Side-chain changes in a minibinder against a gamma-glutamylcyclotransferase family protein

The target was a gamma-glutamylcyclotransferase family protein from Verrucomicrobiales.

Target sequence: MSEIRHRVFVYGTLRSGGSNHHRMAGAVLVAPASVRGRLYRIDWYPGVVLDAESDAVVGEVYDVDGSMLAALDEYEGSEYRRVEATAALEDGNHVAALIWEWRLEVDEARRIESGDWLEAMPSQRSRSRKTSGGEDPRPPISGFAG

Starting binder sequence: SLSPEAEALMEEFYFEVMEAKEEAAENPGETLEELFERIERIYERYRPLLEGFPERFDRVYRKLQ

Predicted starting complex, target first:
């Protein structure tokens, strides 16, 4: 029986450079992409609420087979629902892709305004802001205009 | 969003797991199985400290693997 292929959009720890990217082993990266929605820090993992009038949520589109889709469903769990969204690819094209949308309540104080989980989440304790007594080591944001 | 103490413990757990993942990435001799065994040991150390929030703690643990 031939394998059915699916496009999926990932926006959190499954992305390239994300802490759980190993779970995408065997998937084919289609392109960097975005969806319209609101990105939230749920906990030490993110959630998206789709919203066509919101800014972009940064992510990637992958091509996966049915066994990987089932494994991702199991990994994401019942707090997410898999739905179809329109992903804007980096080249300007739009494709339909499946996304795990957060289905429970959100805390607006935990909205990630940039829409980019990997940018917003510290990867090392030395970059954490929890030690509020020291100077912020981050460079000024204005220095990244390209 | 429960208590500041639980939030601090979750953060400590998160960074210990991230540190383990970083060490594994720099150690070509460690397998994924060995890394996940280390992460499970970290989980077990924090479990009694977060026993008031077992469902949240287990979700975070699951999502970090």
């Amino acid at each position: 029986m031939s394998e059915i292929r699916h496009r999926v959009f990932v926006y959190g720890t499954l992305r390239s450079g994300g802490s759980n990217h190993h779970r995408m082993a065997g998937a084919v990266l289609v392109a960097p992409a975005s969806v319209r929605g609101r990105l939230y820090r749920i906990d030490w993992y993110p959630g998206v609420v789709l919203d066509a009038e919101s800014d972009a949520v940064v992510g990637e589109v992958y091509d996966v087979d049915g066994s990987m889709l089932a494994a991702l469903d199991e990994y994401e769990g019942s707090e997410y629902r898999r739905v179809e969204a329109t992903a804007a690819l980096e080249d300007g094209n739009h494709v339909a892709a499946l996304i795990w949308e957060w289905r429970l309540e959100v805390d607006e104080a935990r909205r990630i305004e940039s829409g980019d989980w990997l940018e917003a989440m510290p990867s090392q304790r030395s970059r954490s802001r929890k030690t509020s007594g020291g100077e912020d080591p981050r460079p000024p944001i204005s220095g990244f205009a390209g | 969003s429960l208590s500041p103490e639980a939030e601090a413990l979750m953060e400590e757990f998160y960074f210990e797991v991230m540190e383990a993942k970083e060490e594994a990435a720099e150690n070509p001799g460690e397998t994924l199985e060995e890394l996940f065994e280390r992460i499970e040991r970290i989980y077990e150390r924090y479990r009694p400290l977060l026993e008031g929030f077992p469902e949240r703690f287990d979700r975070v643990y699951r999502k970090l693997q």

All structures and effects on binding described here were computational predictions, not measurements.

The first mutant of the binder combined Phe15→Leu, Pro28→Gly and Tyr46→Leu, and was predicted to be strongly deleterious relative to the starting design, which remained the baseline. Phe15, in helix 1, had rested against the target's Trp44, Pro122, Gln124 and Arg125, but the mutant could not be placed reliably on the target. Neither Pro28 in a loop nor Tyr46 in helix 2 had made a lasting contact, so any harm from those changes may have come through the binder's own fold.

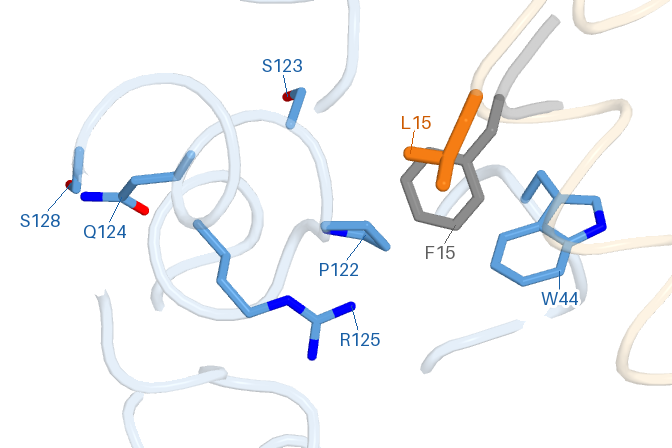
Binder change Phe15→Leu, with the old side chain in gray, the new one in orange and target residues including Trp44, Pro122 and Arg125 in blue. The close-ups each come from a single predicted structure, whose polar contacts are dashed; the text goes by what most predictions agree on, which may be fewer bonds.

Glu11→Arg, Phe36→Leu and Gln65→Asn together were predicted to be neutral and were not kept. Arg11 lay against target Trp44 as the glutamate had, while Leu36 lost the phenylalanine's contact with target His22. Asn65 preserved the hydrogen bonds to target His22 and Arg23, plausibly because they came from the binder's backbone and needed no particular side-chain group.

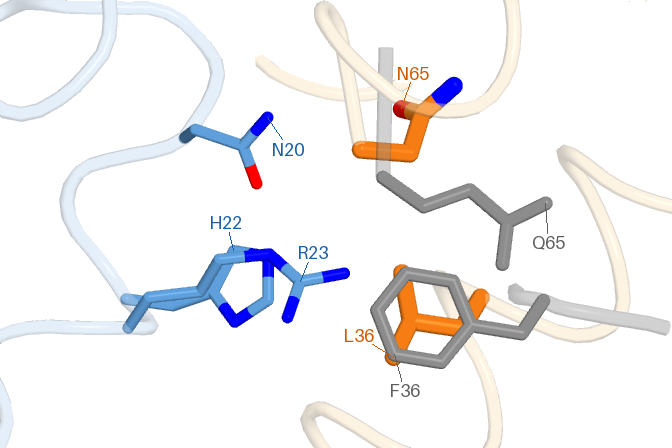
Gln65→Asn and Phe36→Leu beside target Asn20, His22 and Arg23.

A mutant carrying Glu12→Asp, Arg59→Tyr and Gln65→Gly was expected to reduce affinity greatly. No dependable complex emerged. Glu12 had only grazed target Arg125, whereas Arg59, in helix 3, had formed a salt bridge with target Glu79. An uncharged tyrosine cannot replace that pairing, and a flexible glycine may also have loosened the binder's hydrogen-bonded end.

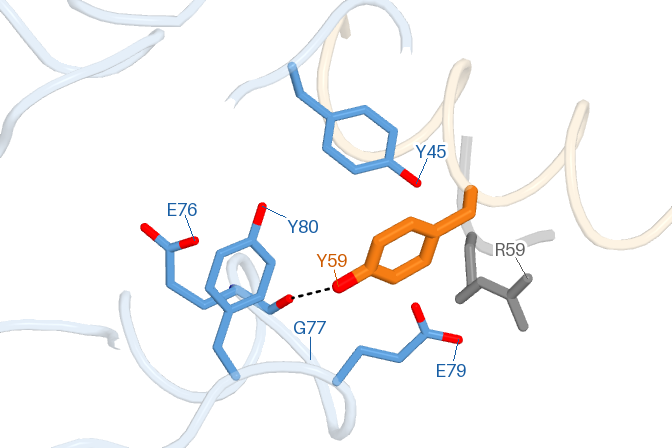
Arg59→Tyr with target Tyr45, Glu76, Glu79 and Tyr80.

The combination of Glu51→Ala, Val60→Leu and Lys63→Phe was expected to enhance affinity, and it became the baseline. The binder shifted, and in helix 3 Leu60 touched target Trp44 and Tyr45 where valine had touched Asp43 and Trp44. Phe63 gave up the lysine's salt bridge to target Glu76 but kept its backbone hydrogen bonds to target Asn20 and Tyr75, and its ring lay among the target's Tyr45, Tyr75, Glu76 and Tyr80. A site lined with tyrosines should suit an aromatic ring, although the gain could not be assigned to one change. Loop position 51 stayed clear of the target.

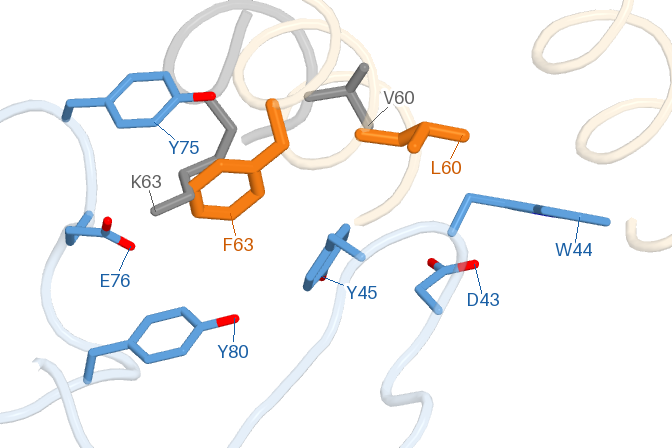
Lys63→Phe and Val60→Leu among target Trp44, Tyr45, Tyr75 and Tyr80.

For Tyr14→Ile, Glu22→Phe and Gln65→Leu, the prediction was strongly deleterious. The mutant had no well-defined position on the target. Tyr14 had leaned on target Trp44, and a branched isoleucine may have matched that flat ring poorly. The other changes put hydrophobic groups near positive charges, since Glu22 had skirted target Arg125 and Arg138, and Gln65 had adjoined target Arg23.

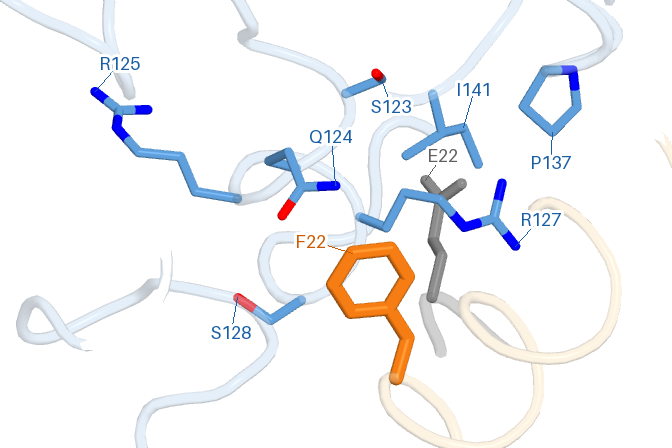
Glu22→Phe near target Gln124, Arg125 and Arg127.

Introducing Lys21→Met, Phe36→Tyr and Phe63→Lys was expected to leave affinity about unchanged, and the baseline stood. Met21 lost the lysine's hydrogen bonds to target Ser19 and Asn20, and Tyr36 no longer met target His22. Lys63, however, restored the salt bridge to target Glu76 while lying against the same tyrosines, and in the shifted complex binder Glu7 paired with target Arg110. Gains may have offset losses. Lysine, with its hydrocarbon stem and charged tip, appeared to be another workable occupant of position 63.

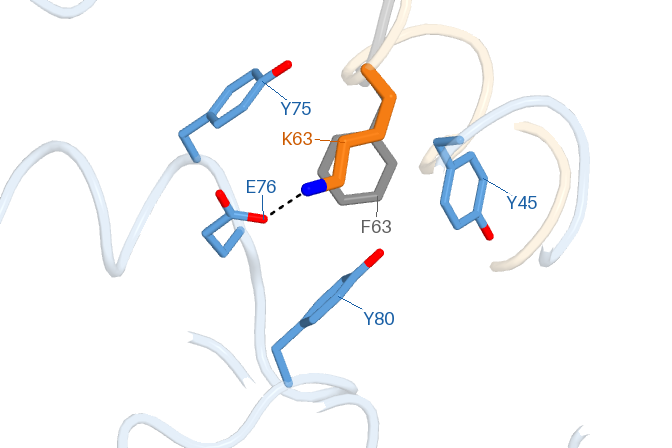
Phe63→Lys with target Tyr45, Tyr75, Glu76 and Tyr80.

Lys21→Leu, Arg62→Val and Phe63→Trp were predicted to be highly deleterious as a set. Arg62, in helix 3, had lain against target Tyr75, hydrogen-bonded to its backbone and formed a salt bridge with target Glu79. A valine side chain can supply neither polar interaction, and tryptophan may have been too large for position 63, though there was no trustworthy complex in which to check this.

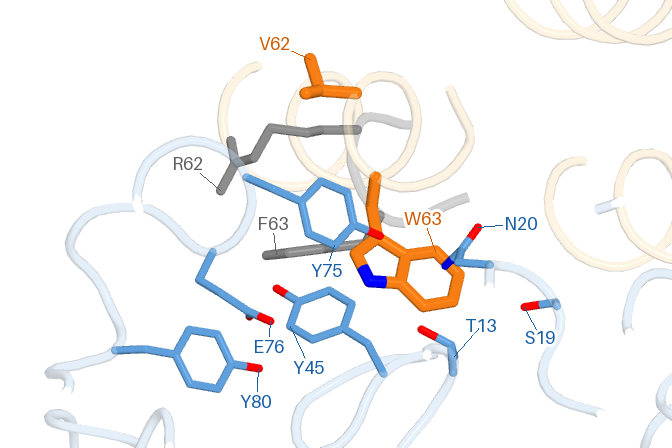
Phe63→Trp and Arg62→Val laid onto the baseline complex, with target Asn20, Tyr45, Tyr75 and Tyr80.

A large reduction in affinity was the computed result for Tyr14→His, Phe15→Glu and Lys21→Met. The mutant found no convincing binding position. Both binder aromatics had contacted target Trp44, so a smaller polar ring and a carboxylate probably made poorer neighbors for it. Met21 had already appeared in a neutral mutant and was the less likely cause.

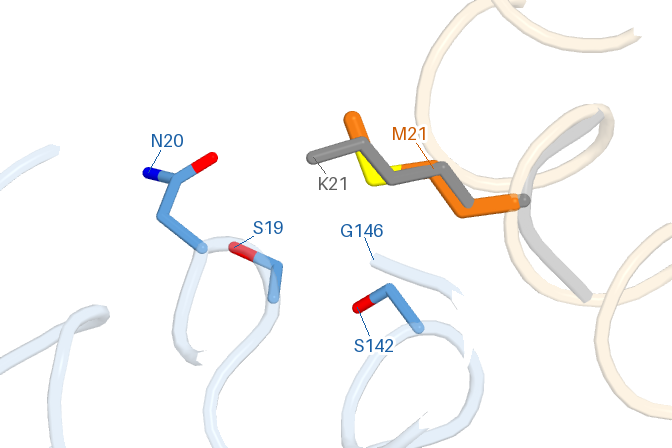
Lys21→Met superimposed on the baseline complex near target Ser19 and Asn20.

The mutant with Lys21→Tyr, Phe63→Lys and Leu64→Ala was predicted to be severely deleterious. Lys63 again paired with target Glu76, but Tyr21 lost the hydrogen bonds to target Ser19 and Asn20, and Ala64 lost the leucine's light touch on that asparagine. The binder moved, and its Phe15 left target Trp44 for Arg127. Because Lys63 had been tolerated before, suspicion fell on the bulky ring at 21 or the shortened side chain at 64.

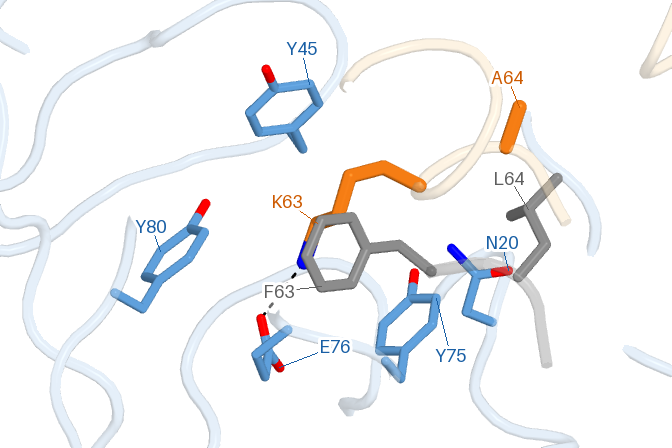
Phe63→Lys and Leu64→Ala beside target Asn20, Tyr45, Tyr75 and Glu76.

With Phe15→Ile, Arg62→Leu and Phe63→Tyr, affinity was expected to fall sharply. In a shifted complex, Tyr63 kept the phenylalanine's contacts and added a hydrogen bond to the backbone of target Glu76. Ile15, however, met target Arg125 in place of Trp44, and Leu62 only brushed target Tyr75, without the arginine's hydrogen bond or salt bridge. These losses plausibly outweighed the new bond.

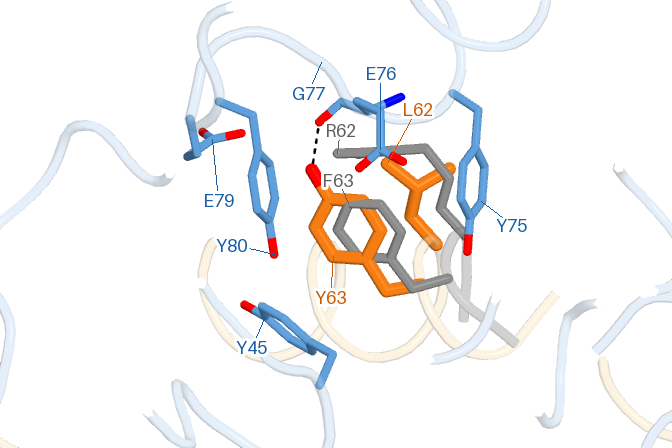
Phe63→Tyr and Arg62→Leu with target Tyr75, Glu76, Glu79 and Tyr80.

Tyr14→Ile, Lys21→His and Glu22→Arg gave a strongly deleterious prediction. The mutant's placement was too uncertain to read contacts from. It lacked the ring that had touched target Trp44 and the long amine-tipped side chain that had reached target Ser19 and Asn20, while Arg22 may have been repelled by nearby target arginines.

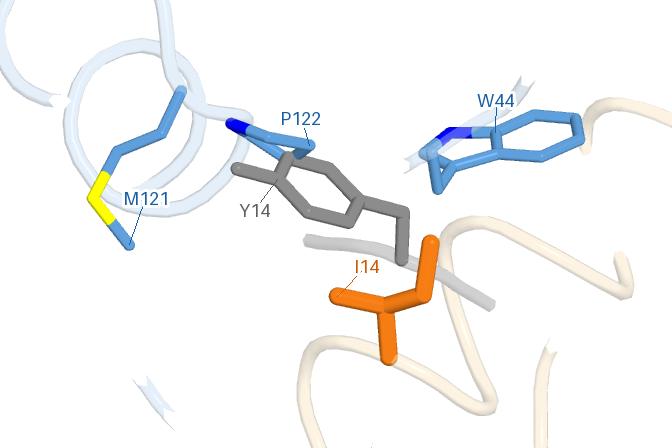
Tyr14→Ile next to target Trp44, Met121 and Pro122.

Combining Ala24→Pro, Leu60→Phe and Leu64→Val was expected to reduce affinity greatly, and no reliable complex was obtained. Ala24 had made no persistent contact, but proline lacks the backbone NH that a helix needs and may have distorted helix 1. In helix 3, Phe60 might have crowded target Trp44 and Tyr45, while valine favors helices less than the leucine that had sat near target Asn20.

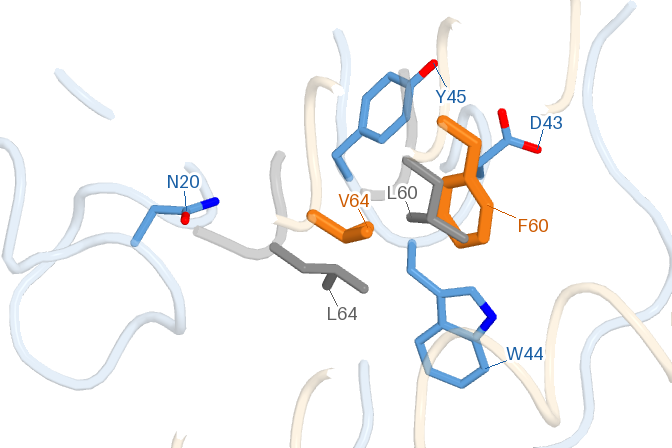
Leu60→Phe and Leu64→Val with target Asn20, Asp43, Trp44 and Tyr45.

The changes Lys21→Arg, Glu22→Trp and Arg56→Val were predicted to be highly deleterious, leaving the binding position unresolved. Arg56, in helix 3, had formed a salt bridge with target Asp43, which valine cannot do. The larger side chains in helix 1 may also have fitted poorly against the target around Ser19 and Arg125.

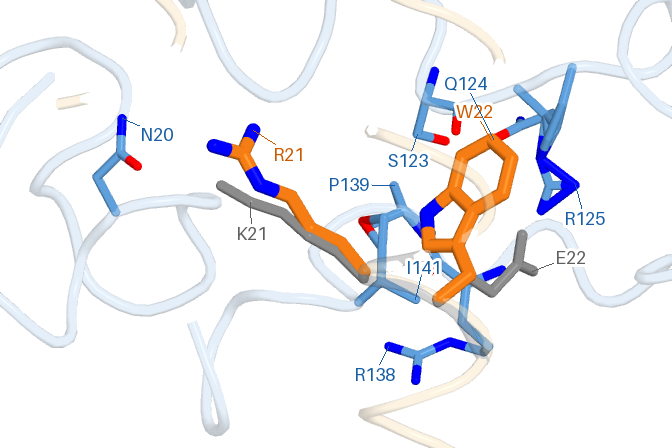
Glu22→Trp and Lys21→Arg laid onto the baseline complex, with target Asn20, Arg125 and Arg138.

A mutant bearing Glu19→Gln, Lys21→Leu and Arg59→Tyr was expected to have much lower affinity and could not be positioned with confidence. Glu19 had been outside the interface, but Arg59 had lain along target Tyr45 and paired with target Glu79. Removing that charge together with the hydrogen bonds of binder Lys21 probably weakened the hold of helices 1 and 3 at once.

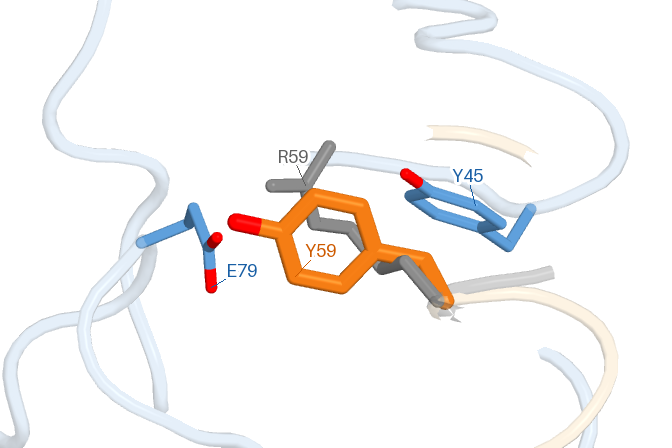
Arg59→Tyr overlaid on the baseline complex beside target Tyr45 and Glu79.

When Phe36→Tyr, Arg59→Ser and Leu64→Thr were made together, the predicted effect was strongly deleterious. No credible bound arrangement was found. Tyr36 had occurred in a neutral mutant, which pointed toward the helix 3 changes. Serine has neither the reach nor the charge to pair with target Glu79, and threonine may have made the helix less stable.

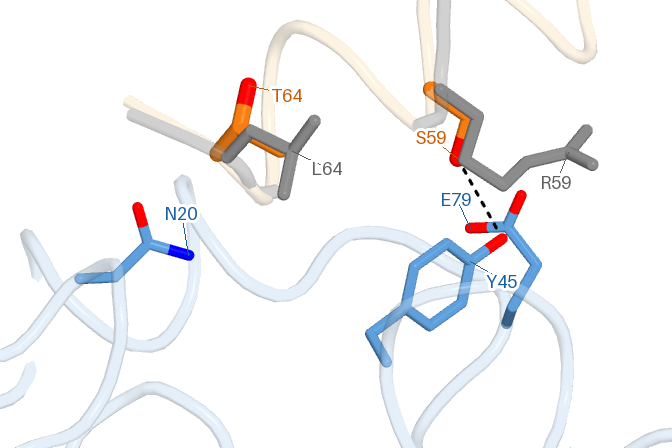
Arg59→Ser and Leu64→Thr near target Asn20, Tyr45 and Glu79.

Glu26→Lys, Arg62→Phe and Gln65→Glu were expected to reduce affinity severely, and the complex was again poorly defined. Glu26 had made only glancing contact with target Asp136. A likelier cause was the loss of Arg62, since phenylalanine might cover target Tyr75 but could neither hydrogen-bond to its backbone nor pair with target Glu79.

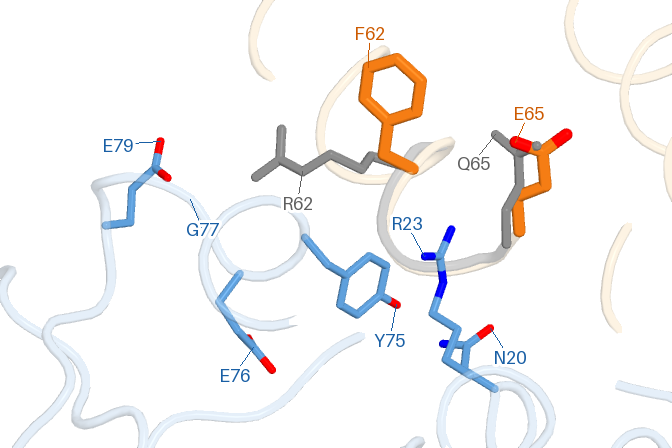
Arg62→Phe and Gln65→Glu laid onto the baseline complex, with target Arg23, Tyr75 and Glu79.

The set Phe15→Asn, Glu23→Tyr and Leu32→Phe was predicted to be deleterious. Neither Asn15 nor Tyr23 held a contact. In helix 2, Leu32 had rested on target His22, whereas Phe32 lay against target Asp136 and Pro137. As the binder shifted, its Phe36 also left the histidine, for target Arg138, and its Phe63 lost the backbone hydrogen bond to target Tyr75. The new contacts near the target's C-terminus apparently did not repay those given up.

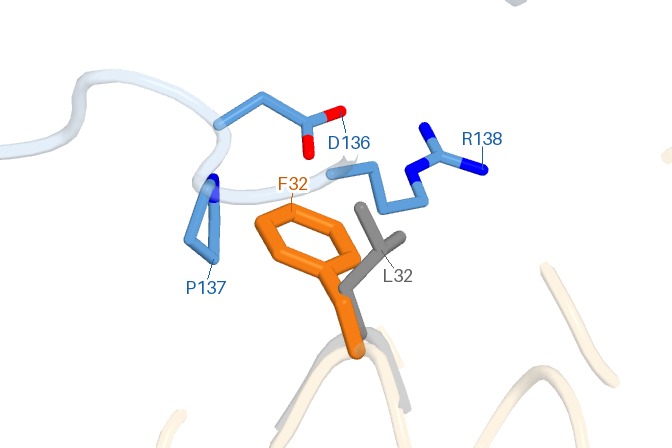
Leu32→Phe with target Asp136, Pro137 and Arg138, the baseline binder being laid onto the mutant complex.

Phe15→Leu, Ala25→Glu and Arg41→Val were predicted to be beneficial, and all three entered the baseline. Ala25, in helix 1, had made no stable contact, but in the shifted complex the longer, polar Glu25 lay against target Ser126 and Arg127, hydrogen-bonding to the serine and to the arginine's backbone. This was a plausible source of the gain, although it was not tested alone. Position 41 stayed out of the interface, and Leu15 gave up the contact with target Trp44, so an aromatic ring at 15 was dispensable in this setting.

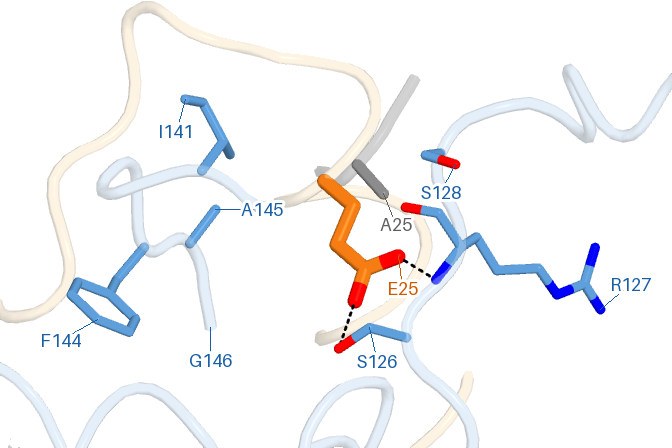
Ala25→Glu beside target Ser126, Arg127 and Ser128.

Adding Glu37→Ala, Glu40→Arg and Leu60→Val was expected to enhance affinity, and this mutant became the baseline. Val60 returned to target Asp43 and Trp44, leaving the contact that leucine had made with target Tyr45. The binder shifted so that its Arg59 hydrogen-bonded to that tyrosine, its Arg56 settled against target Asp43 and its Lys21 bonded to the backbone of target Ser19, although its Tyr14 lost a hydrogen bond to target Gln124. The smaller valine may have made room for the neighboring arginines. Positions 37 and 40, in helix 2, had no contacts that explained the result, but could have acted indirectly.

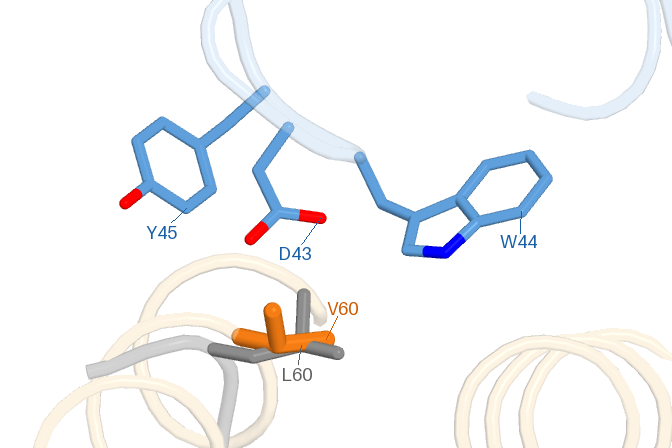
Leu60→Val with target Asp43, Trp44 and Tyr45.

This design was the best overall, with a confidently modelled interface and a predicted affinity far better than that of the start. It retained Phe15→Leu, Ala25→Glu, Glu37→Ala, Glu40→Arg, Arg41→Val, Glu51→Ala and Lys63→Phe.

Final binder sequence: SLSPEAEALMEEFYLEVMEAKEEAEENPGETLEELFARIRVIYERYRPLLAGFPERFDRVYRFLQ

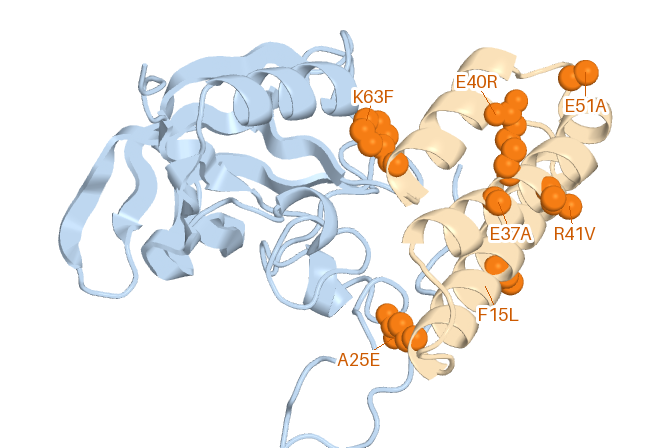
The whole final complex, with the target in pale blue, the binder in pale orange and side chains that differ from the start as orange spheres.

The predictions favored a binder whose helix 3 met the target's acidic residues with arginines, Arg56 for target Asp43 and Arg59 and Arg62 for target Glu79. Among these belonged a modest aliphatic residue at 60, valine in the best design, against target Trp44, and phenylalanine at 63 among the target's tyrosines, with lysine a possible alternative. On helix 1 they favored Tyr14 against target Trp44 and long polar side chains for the target's loops: Lys21 for target Ser19 and Asn20, Glu22 for a salt bridge to target Arg127, and Glu25 for target Ser126 and the adjoining backbone. The binder's hydrophobic Leu32 and Phe36 covered target His22, while the backbone of Gln65 bonded to target His22 and Arg23.

The predictions disfavored every mutant that removed one of those helix 3 arginines or replaced binder Tyr14, Glu22 or Leu64. The same held for proline within helix 1, phenylalanine at 32 or 60, and rings larger than phenylalanine at 63. Since the changes always came in groups, each of these preferences remained an inference from combined effects.